The target is an archaeal transcription regulator PadR N-terminal domain-containing protein.

Target sequence: MGIISISEEKSLMFDVVKKISRNNNYLIKEYDLSKILIGIDKESRGEFVLTPVIEGLEGLTTPQLYTVIQDFTIYSIIRELEEGKKAYTLTNEGNEYIKEKIAEINLHNPKLYNKFSSIADSVISKYFSK

Starting minibinder sequence: MRKVYRLSAESMEIIYRFRRAFRRAMIKARREGVRLDPDEPRRLFSELLLELIEILAEIDERRRRQ

This is the structural model for those sequences.
Amino acid sequence: MGIISISEEKSLMFDVVKKISRNNNYLIKEYDLSKILIGIDKESRGEFVLTPVIEGLEGLTTPQLYTVIQDFTIYSIIRELEEGKKAYTLTNEGNEYIKEKIAEINLHNPKLYNKFSSIADSVISKYFSK
Amino acid sequence: MRKVYRLSAESMEIIYRFRRAFRRAMIKARREGVRLDPDEPRRLFSELLLELIEILAEIDERRRRQ
């Protein structure tokens, strides 16, 4: 367990999901999310990604990704477009919930949010600029 | 540096099937009116997932050694 709380970590993951959605025509692919989380982990030297790393056939990923997908799907923040395709979209309810949670963490822990958001913006921008 | 688990494609598929089964069970429970603390299913899933990954990594490592 790292230095951030579970609630804070969840809010930061909402930020990542929303940013990916904006950068990829509203499509959140599990592959993209995995690469971006690994990139954030490298750039932050482990501050925000708190689990071991998995090396699989498609490269590095993290169990934290699976926890995020699980949590967000169960509570209808994201919806899988077609079972087995590992691609998701933000629901309308999810988008509104994310806005609320991002505003909340920015109010209560702005230093943490600003540091994370800067790193996430950099990683996501580089990932999609190819 | 963080521990790295090396998993086969087969092991990654097993993880996906576990994720899907857990998600389906939780969605069904919510639809049937079971009230779930938002953090309890998350903690349980994380614990079970990490144990599964450790088991699969050990199996895959043994297979690579023949």

All structures and outcomes here are computed, with each effect coming from a comparison of predicted interfaces rather than from measurement.

When you put p.Arg19Trp into the starting binder, our initial template, predicted affinity falls. Arg19, in the binder's first helix, forms a salt bridge with target Glu30, packs against Tyr66 and hydrogen-bonds through its backbone to Gln70. Tryptophan contacts target Tyr66 and Ile69 but gives up the Glu30 and Gln70 interactions, and binder Arg24 loses its own salt bridge. The added ring probably cannot make up for the missing charge.

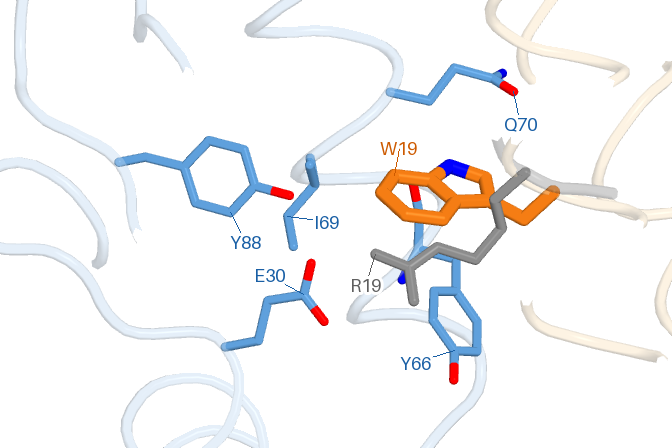
The p.Arg19Trp substitution, with the old side chain gray, the new one orange and target Glu30, Tyr66, Ile69, Gln70 and Tyr88 blue. Only one of the repeated predictions is pictured each time, with dashes for its possible hydrogen bonds; the text counts only contacts that most of the models share.

Introduce p.Ile27Ala and p.Phe45Leu and what you get is a steep decline in predicted binding. In the template, Ile27 on the first helix rests against target Ile74, while Phe45 on the second lies against Tyr66, Thr67 and Gln70. Both substitutions remove hydrophobic bulk, but the variant cannot be placed reliably, so I cannot apportion the loss.

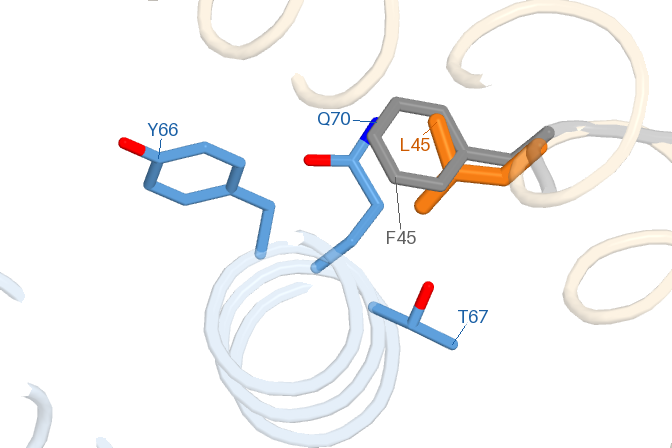
The p.Phe45Leu substitution, overlaid on the template's pose, beside target Tyr66, Thr67 and Gln70.

Modelled binding after p.Arg19Leu and p.Arg30Pro is far worse than the template's, with no trustworthy pose. Leucine cannot pair with target Glu30. Binder Arg30 normally hydrogen-bonds to the backbone of target Ile74 and leans on Tyr75; proline lacks that reach and may also distort the first helix.

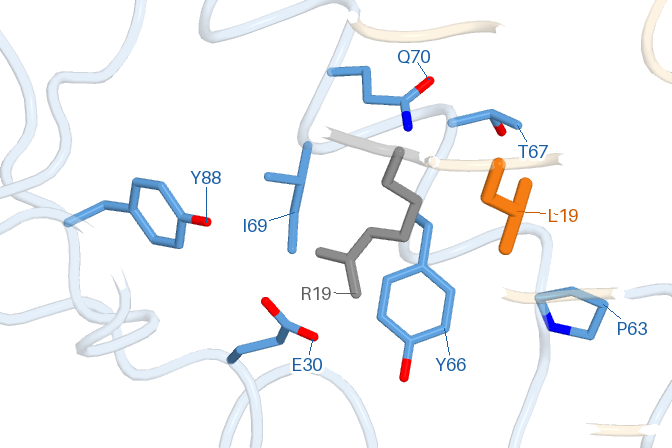
The p.Arg19Leu substitution near target Glu30, Tyr66 and Gln70.

Following p.Arg24Lys and p.Ile53Lys, the target is expected to be bound much more weakly, and the pose becomes uncertain. Lysine retains the charge with which binder Arg24 meets target Glu83. At position 53 in the second helix, however, it puts a charge where isoleucine touches target Ile54 and Pro63. I suspect this nonpolar patch objects, though neither substitution is tested alone.

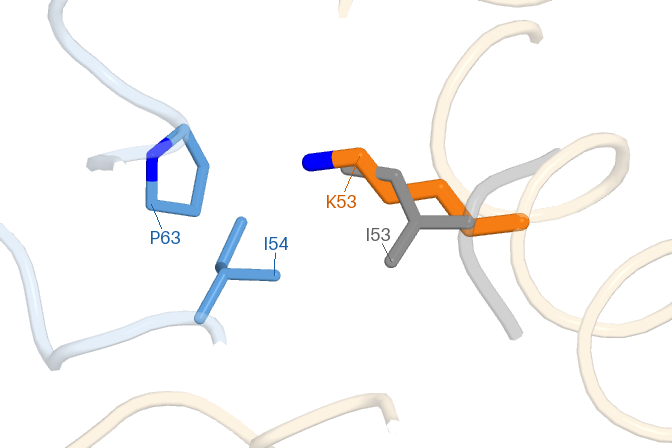
The p.Ile53Lys substitution beside target Ile54 and Pro63.

With p.Tyr5Ser and p.Ile15His in the binder, predicted affinity drops sharply and no dependable complex emerges. Tyr5 belongs to the binder's strand, pairing backbone to backbone with target Val53 and Glu55 while its ring covers Pro52. Ile15, in the first helix, meets target Tyr66. Losing the ring or making position 15 more polar could each weaken the packing.

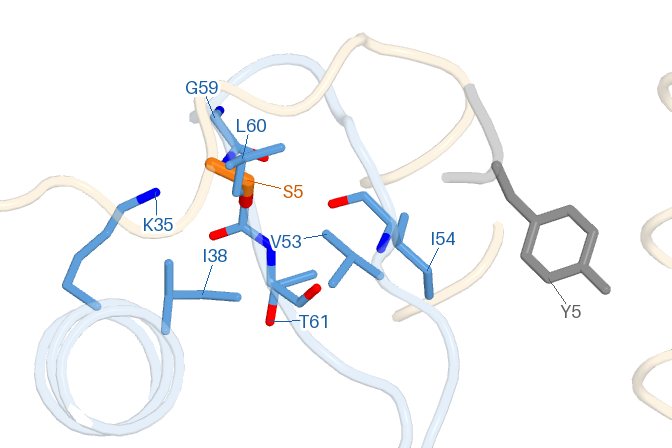
The p.Tyr5Ser substitution, overlaid on the template's pose, near target Val53, Ile54 and Thr61.

Introduce p.Arg19Gln and p.Arg30Lys and the prediction is a large decline in binding, without a credible pose. Glutamine can hydrogen-bond but offers target Glu30 no countercharge. Lysine stays positive but lacks the flat guanidinium group that may suit target Ile74 and Tyr75.

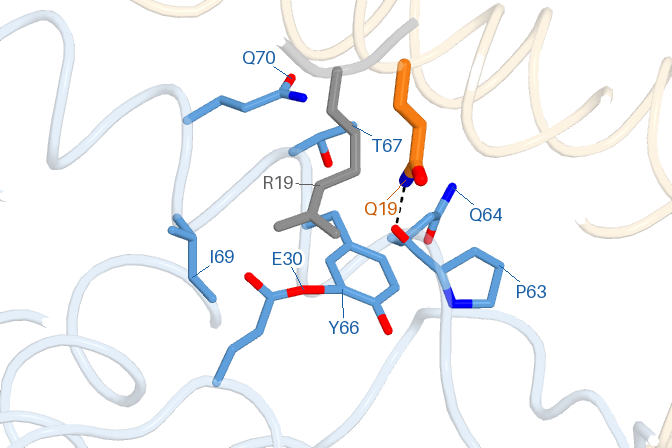
The p.Arg19Gln substitution near target Glu30, Tyr66 and Gln70.

Computed binding after p.Arg24Leu and p.Phe45Glu is far below the template's. Leucine forfeits the salt bridge to target Glu83, and glutamate puts a carboxylate where a ring lay against target Tyr66, Thr67 and Gln70. Burying that charge is probably costly, but the model is too uncertain to show it.

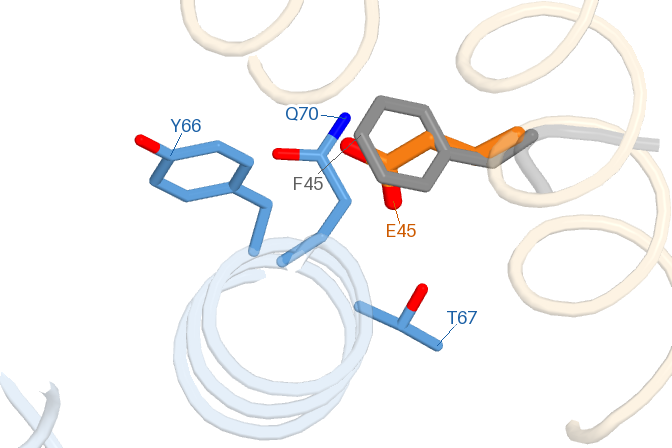
The p.Phe45Glu substitution, overlaid on the template's pose, beside target Tyr66, Thr67 and Gln70.

Following p.Arg6His and p.Leu7Asp, the target should be bound far less well, and the binder has no convincing placement. Both positions lie in its strand, where Arg6 rests against target Glu55, and Leu7 covers Ile54 while pairing with the Glu55 backbone. Aspartate is a poor strand former and a poor neighbour for isoleucine, which may explain the result, although the histidine could contribute.

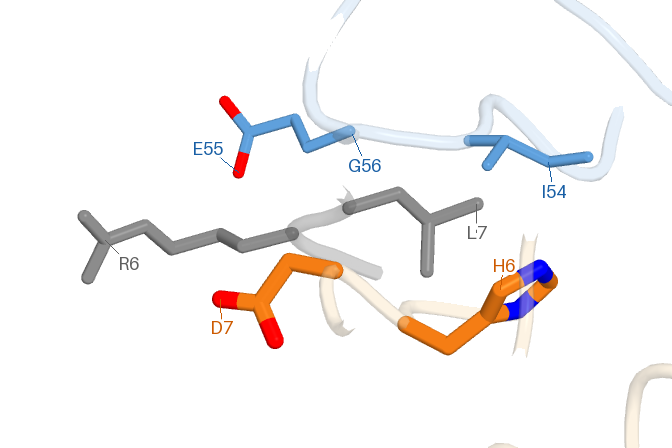
The p.Arg6His and p.Leu7Asp substitutions beside target Ile54, Glu55 and Gly56.

When you put p.Val4Ala into the binder, predicted affinity holds. Valine in this strand position packs against target Val53, which alanine only grazes, so that side-chain contact seems to count for little. The template stays unchanged.

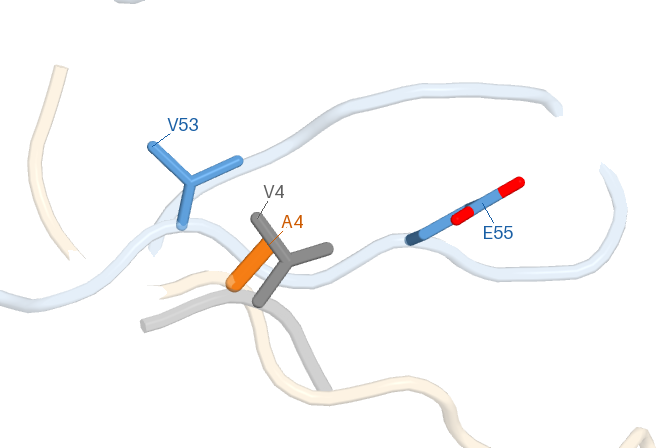
The p.Val4Ala substitution beside target Val53 and Glu55.

Introduce p.Arg2Tyr and p.Phe45His and you get a decline in modelled binding. Arg2, in the binder's N-terminal loop, forms a salt bridge with target Asp41 and hydrogen-bonds to the backbone of Gly46, Val49 and Thr51. Tyrosine hydrogen-bonds to Asp41 and still touches Thr51 and Val53, but loses the charge pairing and backbone bonds. Histidine preserves Phe45's contacts and adds a hydrogen bond to target Thr67. The visible losses are at position 2, though a more polar ring at 45 may also cost something.

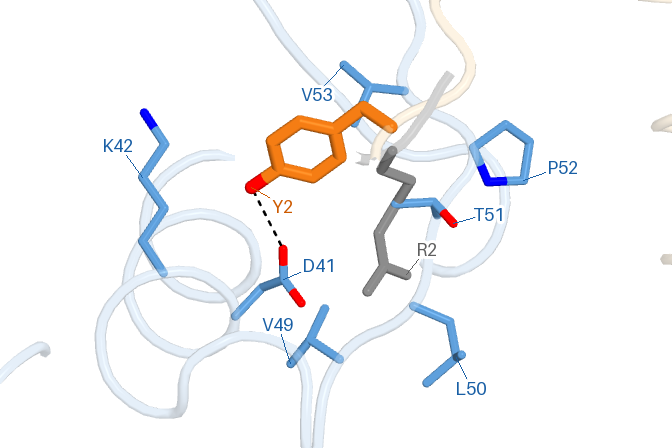
The p.Arg2Tyr substitution near target Asp41, Val49, Thr51, Pro52 and Val53.

Predicted binding after p.Arg19Gln and p.Arg24Asn is much poorer than the template's, and the pose is unreliable. Neutral amides replace the partners of target Glu30 and Glu83. Every design lacking Arg19 has fared worse, consistent with a need for its charge, though only the tryptophan was tested alone.

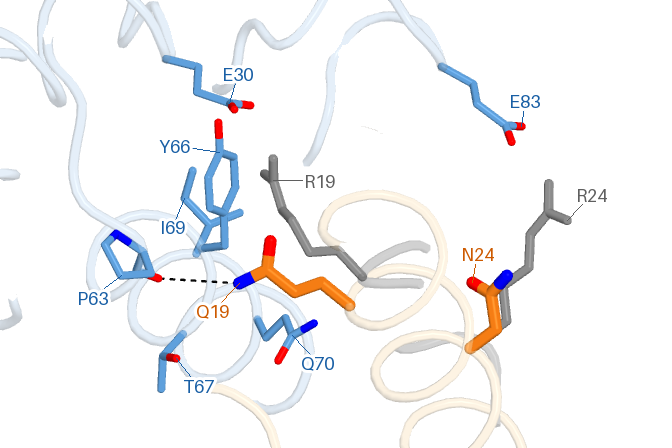
The p.Arg19Gln and p.Arg24Asn substitutions near target Glu30, Tyr66, Gln70 and Glu83.

Following p.Arg2Ala and p.Phe22Leu, the target is predicted to be held far more weakly, in no well-defined orientation. Alanine cannot reproduce Arg2's polar network around target Asp41. Phe22, in the first helix, only brushes target Gln70, but it might support the binder's fold, so either substitution could matter.

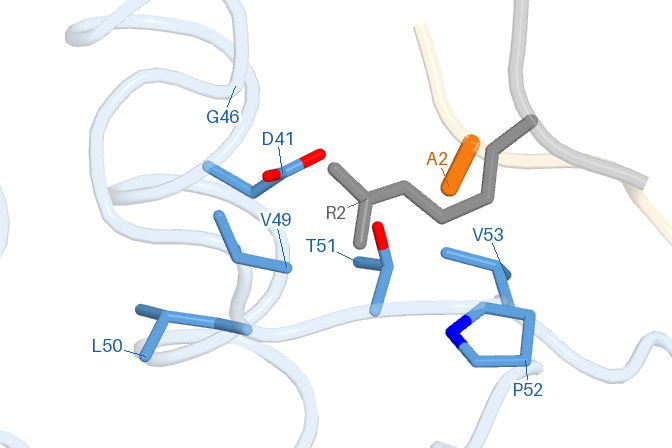
The p.Arg2Ala substitution near target Asp41, Gly46, Val49 and Thr51.

Put p.Pro38Ser into the binder and predicted affinity rises. Proline, near the start of the second helix, makes only glancing contact with target Asp71 and Tyr75, whereas serine hydrogen-bonds through its backbone to Tyr75. Binder Asp39 also gains a salt bridge to target Lys10, Pro41 settles against target Tyr75, and Arg23 hydrogen-bonds to target Gln70. Removing the rigid ring plausibly lets this end of the helix sit closer. This design becomes the template.

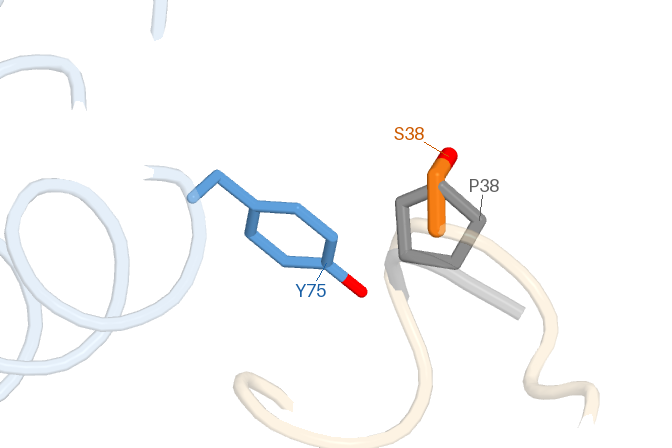
The p.Pro38Ser substitution beside target Tyr75.

Introduce p.Phe45Gln and what you get is a large fall in computed binding, with no reliable pose. Here the loss belongs to position 45 alone. Since the designs carrying leucine, glutamate or histidine also fared worse, I infer that target Tyr66, Thr67 and Gln70 prefer a broad, nonpolar ring.

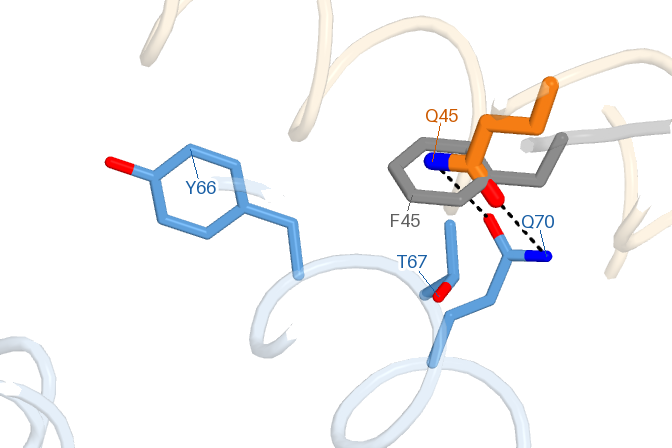
The p.Phe45Gln substitution beside target Tyr66, Thr67 and Gln70.

Modelled binding after p.Arg6Lys is on par with the template's. Lysine lies against target Glu55 as arginine does, suggesting that either long, basic side chain serves on this part of the strand. The template keeps Arg6.

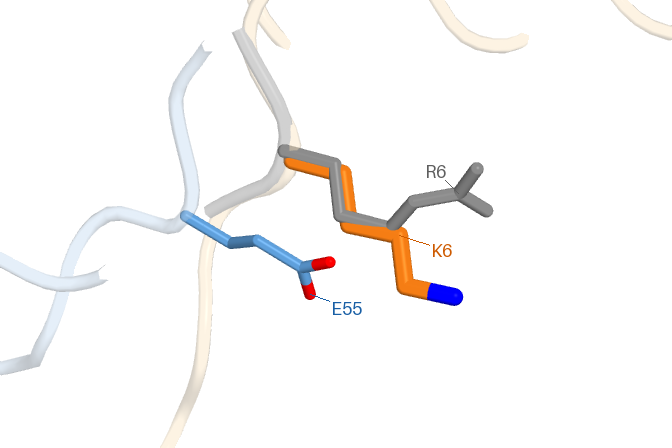
The p.Arg6Lys substitution beside target Glu55.

Following p.Met26Ala and p.Arg42Trp, the target is expected to be bound better than by the template. Alanine, in the first helix, still touches target Ile74, and binder Ile27 now does too. Arg42, in the second helix, contacts target Ile6, Thr67 and Asp71 and forms a salt bridge with Glu9. Tryptophan trades that bridge for broader packing across the same residues plus Lys10 and Val68. Binder Ser38 and Asp39 gain contacts with target Lys10 and Ile6, respectively, while Arg24 loses its bridge to target Glu83. The indole's coverage is a plausible cause, but the substitutions are not separated, and both enter the template.

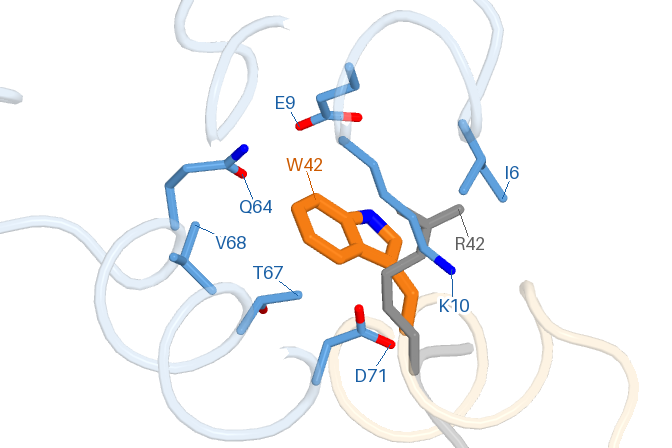
The p.Arg42Trp substitution among target Ile6, Glu9, Lys10, Thr67, Val68 and Asp71.

When you put p.Arg23Leu and p.Pro41Val into the binder, predicted affinity rises. Leucine, in the first helix, gives up Arg23's salt bridge to target Glu80 but keeps the contact with Thr73 and extends to Ile74, which binder Ile27 no longer touches. Valine meets target Tyr75 as proline did and may let the second helix form more regularly. Binder Leu36 gains a backbone hydrogen bond to target Tyr75, and Ser38 now reaches target Lys10 through its side chain. Better nonpolar packing may outweigh the lost bridge, though neither substitution can be credited alone. Both are carried forward.

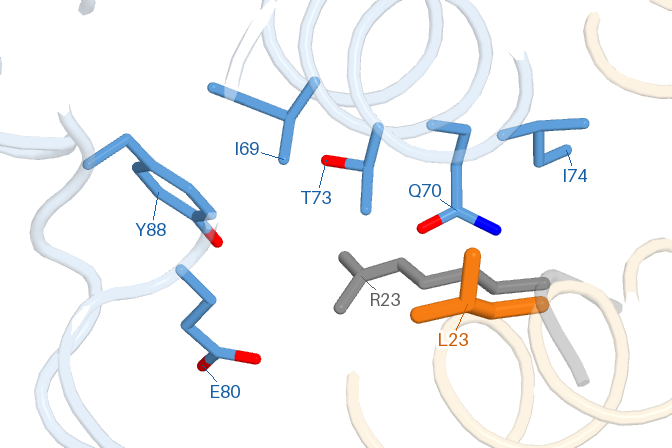
The p.Arg23Leu substitution near target Gln70, Thr73, Ile74 and Glu80.

The best design therefore combines p.Arg23Leu, p.Met26Ala, p.Pro38Ser, p.Pro41Val and p.Arg42Trp. It is predicted to bind far better than the starting binder, with a confidently modelled interface.

Final sequence: MRKVYRLSAESMEIIYRFRRAFLRAAIKARREGVRLDSDEVWRLFSELLLELIEILAEIDERRRRQ

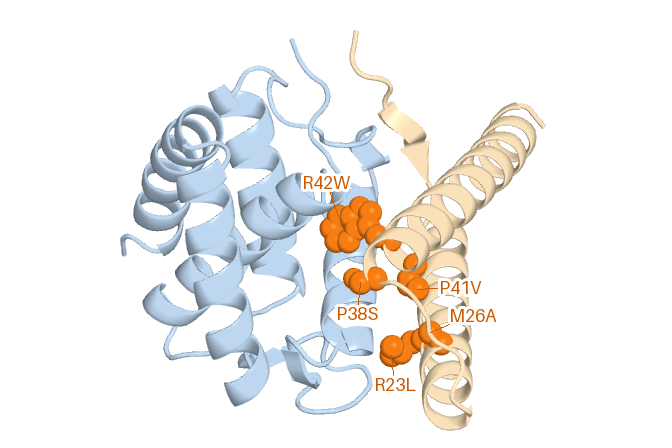
The whole final complex, with the target pale blue, the binder pale orange and the side chains that differ from the start as orange spheres.

The predictions favor a binder that pairs a strand with target Val53 to Glu55 and lays its helices across the surface from Pro63 to Tyr75. On the strand, they favor keeping Tyr5 and Leu7 over target Pro52 and Ile54, while position 4 tolerates alanine and position 6 lysine. Arginine is preferred at binder position 2, facing target Asp41, and at 19, facing Glu30.

The helices do best with phenylalanine at 45 against target Tyr66, Thr67 and Gln70, and with nonpolar Ile15 and Ile53 retained. Serine at 38 is favored over proline beside target Tyr75. On evidence from paired substitutions, so are tryptophan at 42 near target Ile6 and Val68, leucine at 23 and alanine at 26 against Ile74, and valine at 41 against Tyr75, with Arg30 left in place. The salt bridges from binder positions 23, 24 and 42 appear expendable. What the predictions discourage is replacing Arg2 or Arg19, removing the phenyl ring at 45, or putting charges at 7 or 53 against the target's nonpolar patch.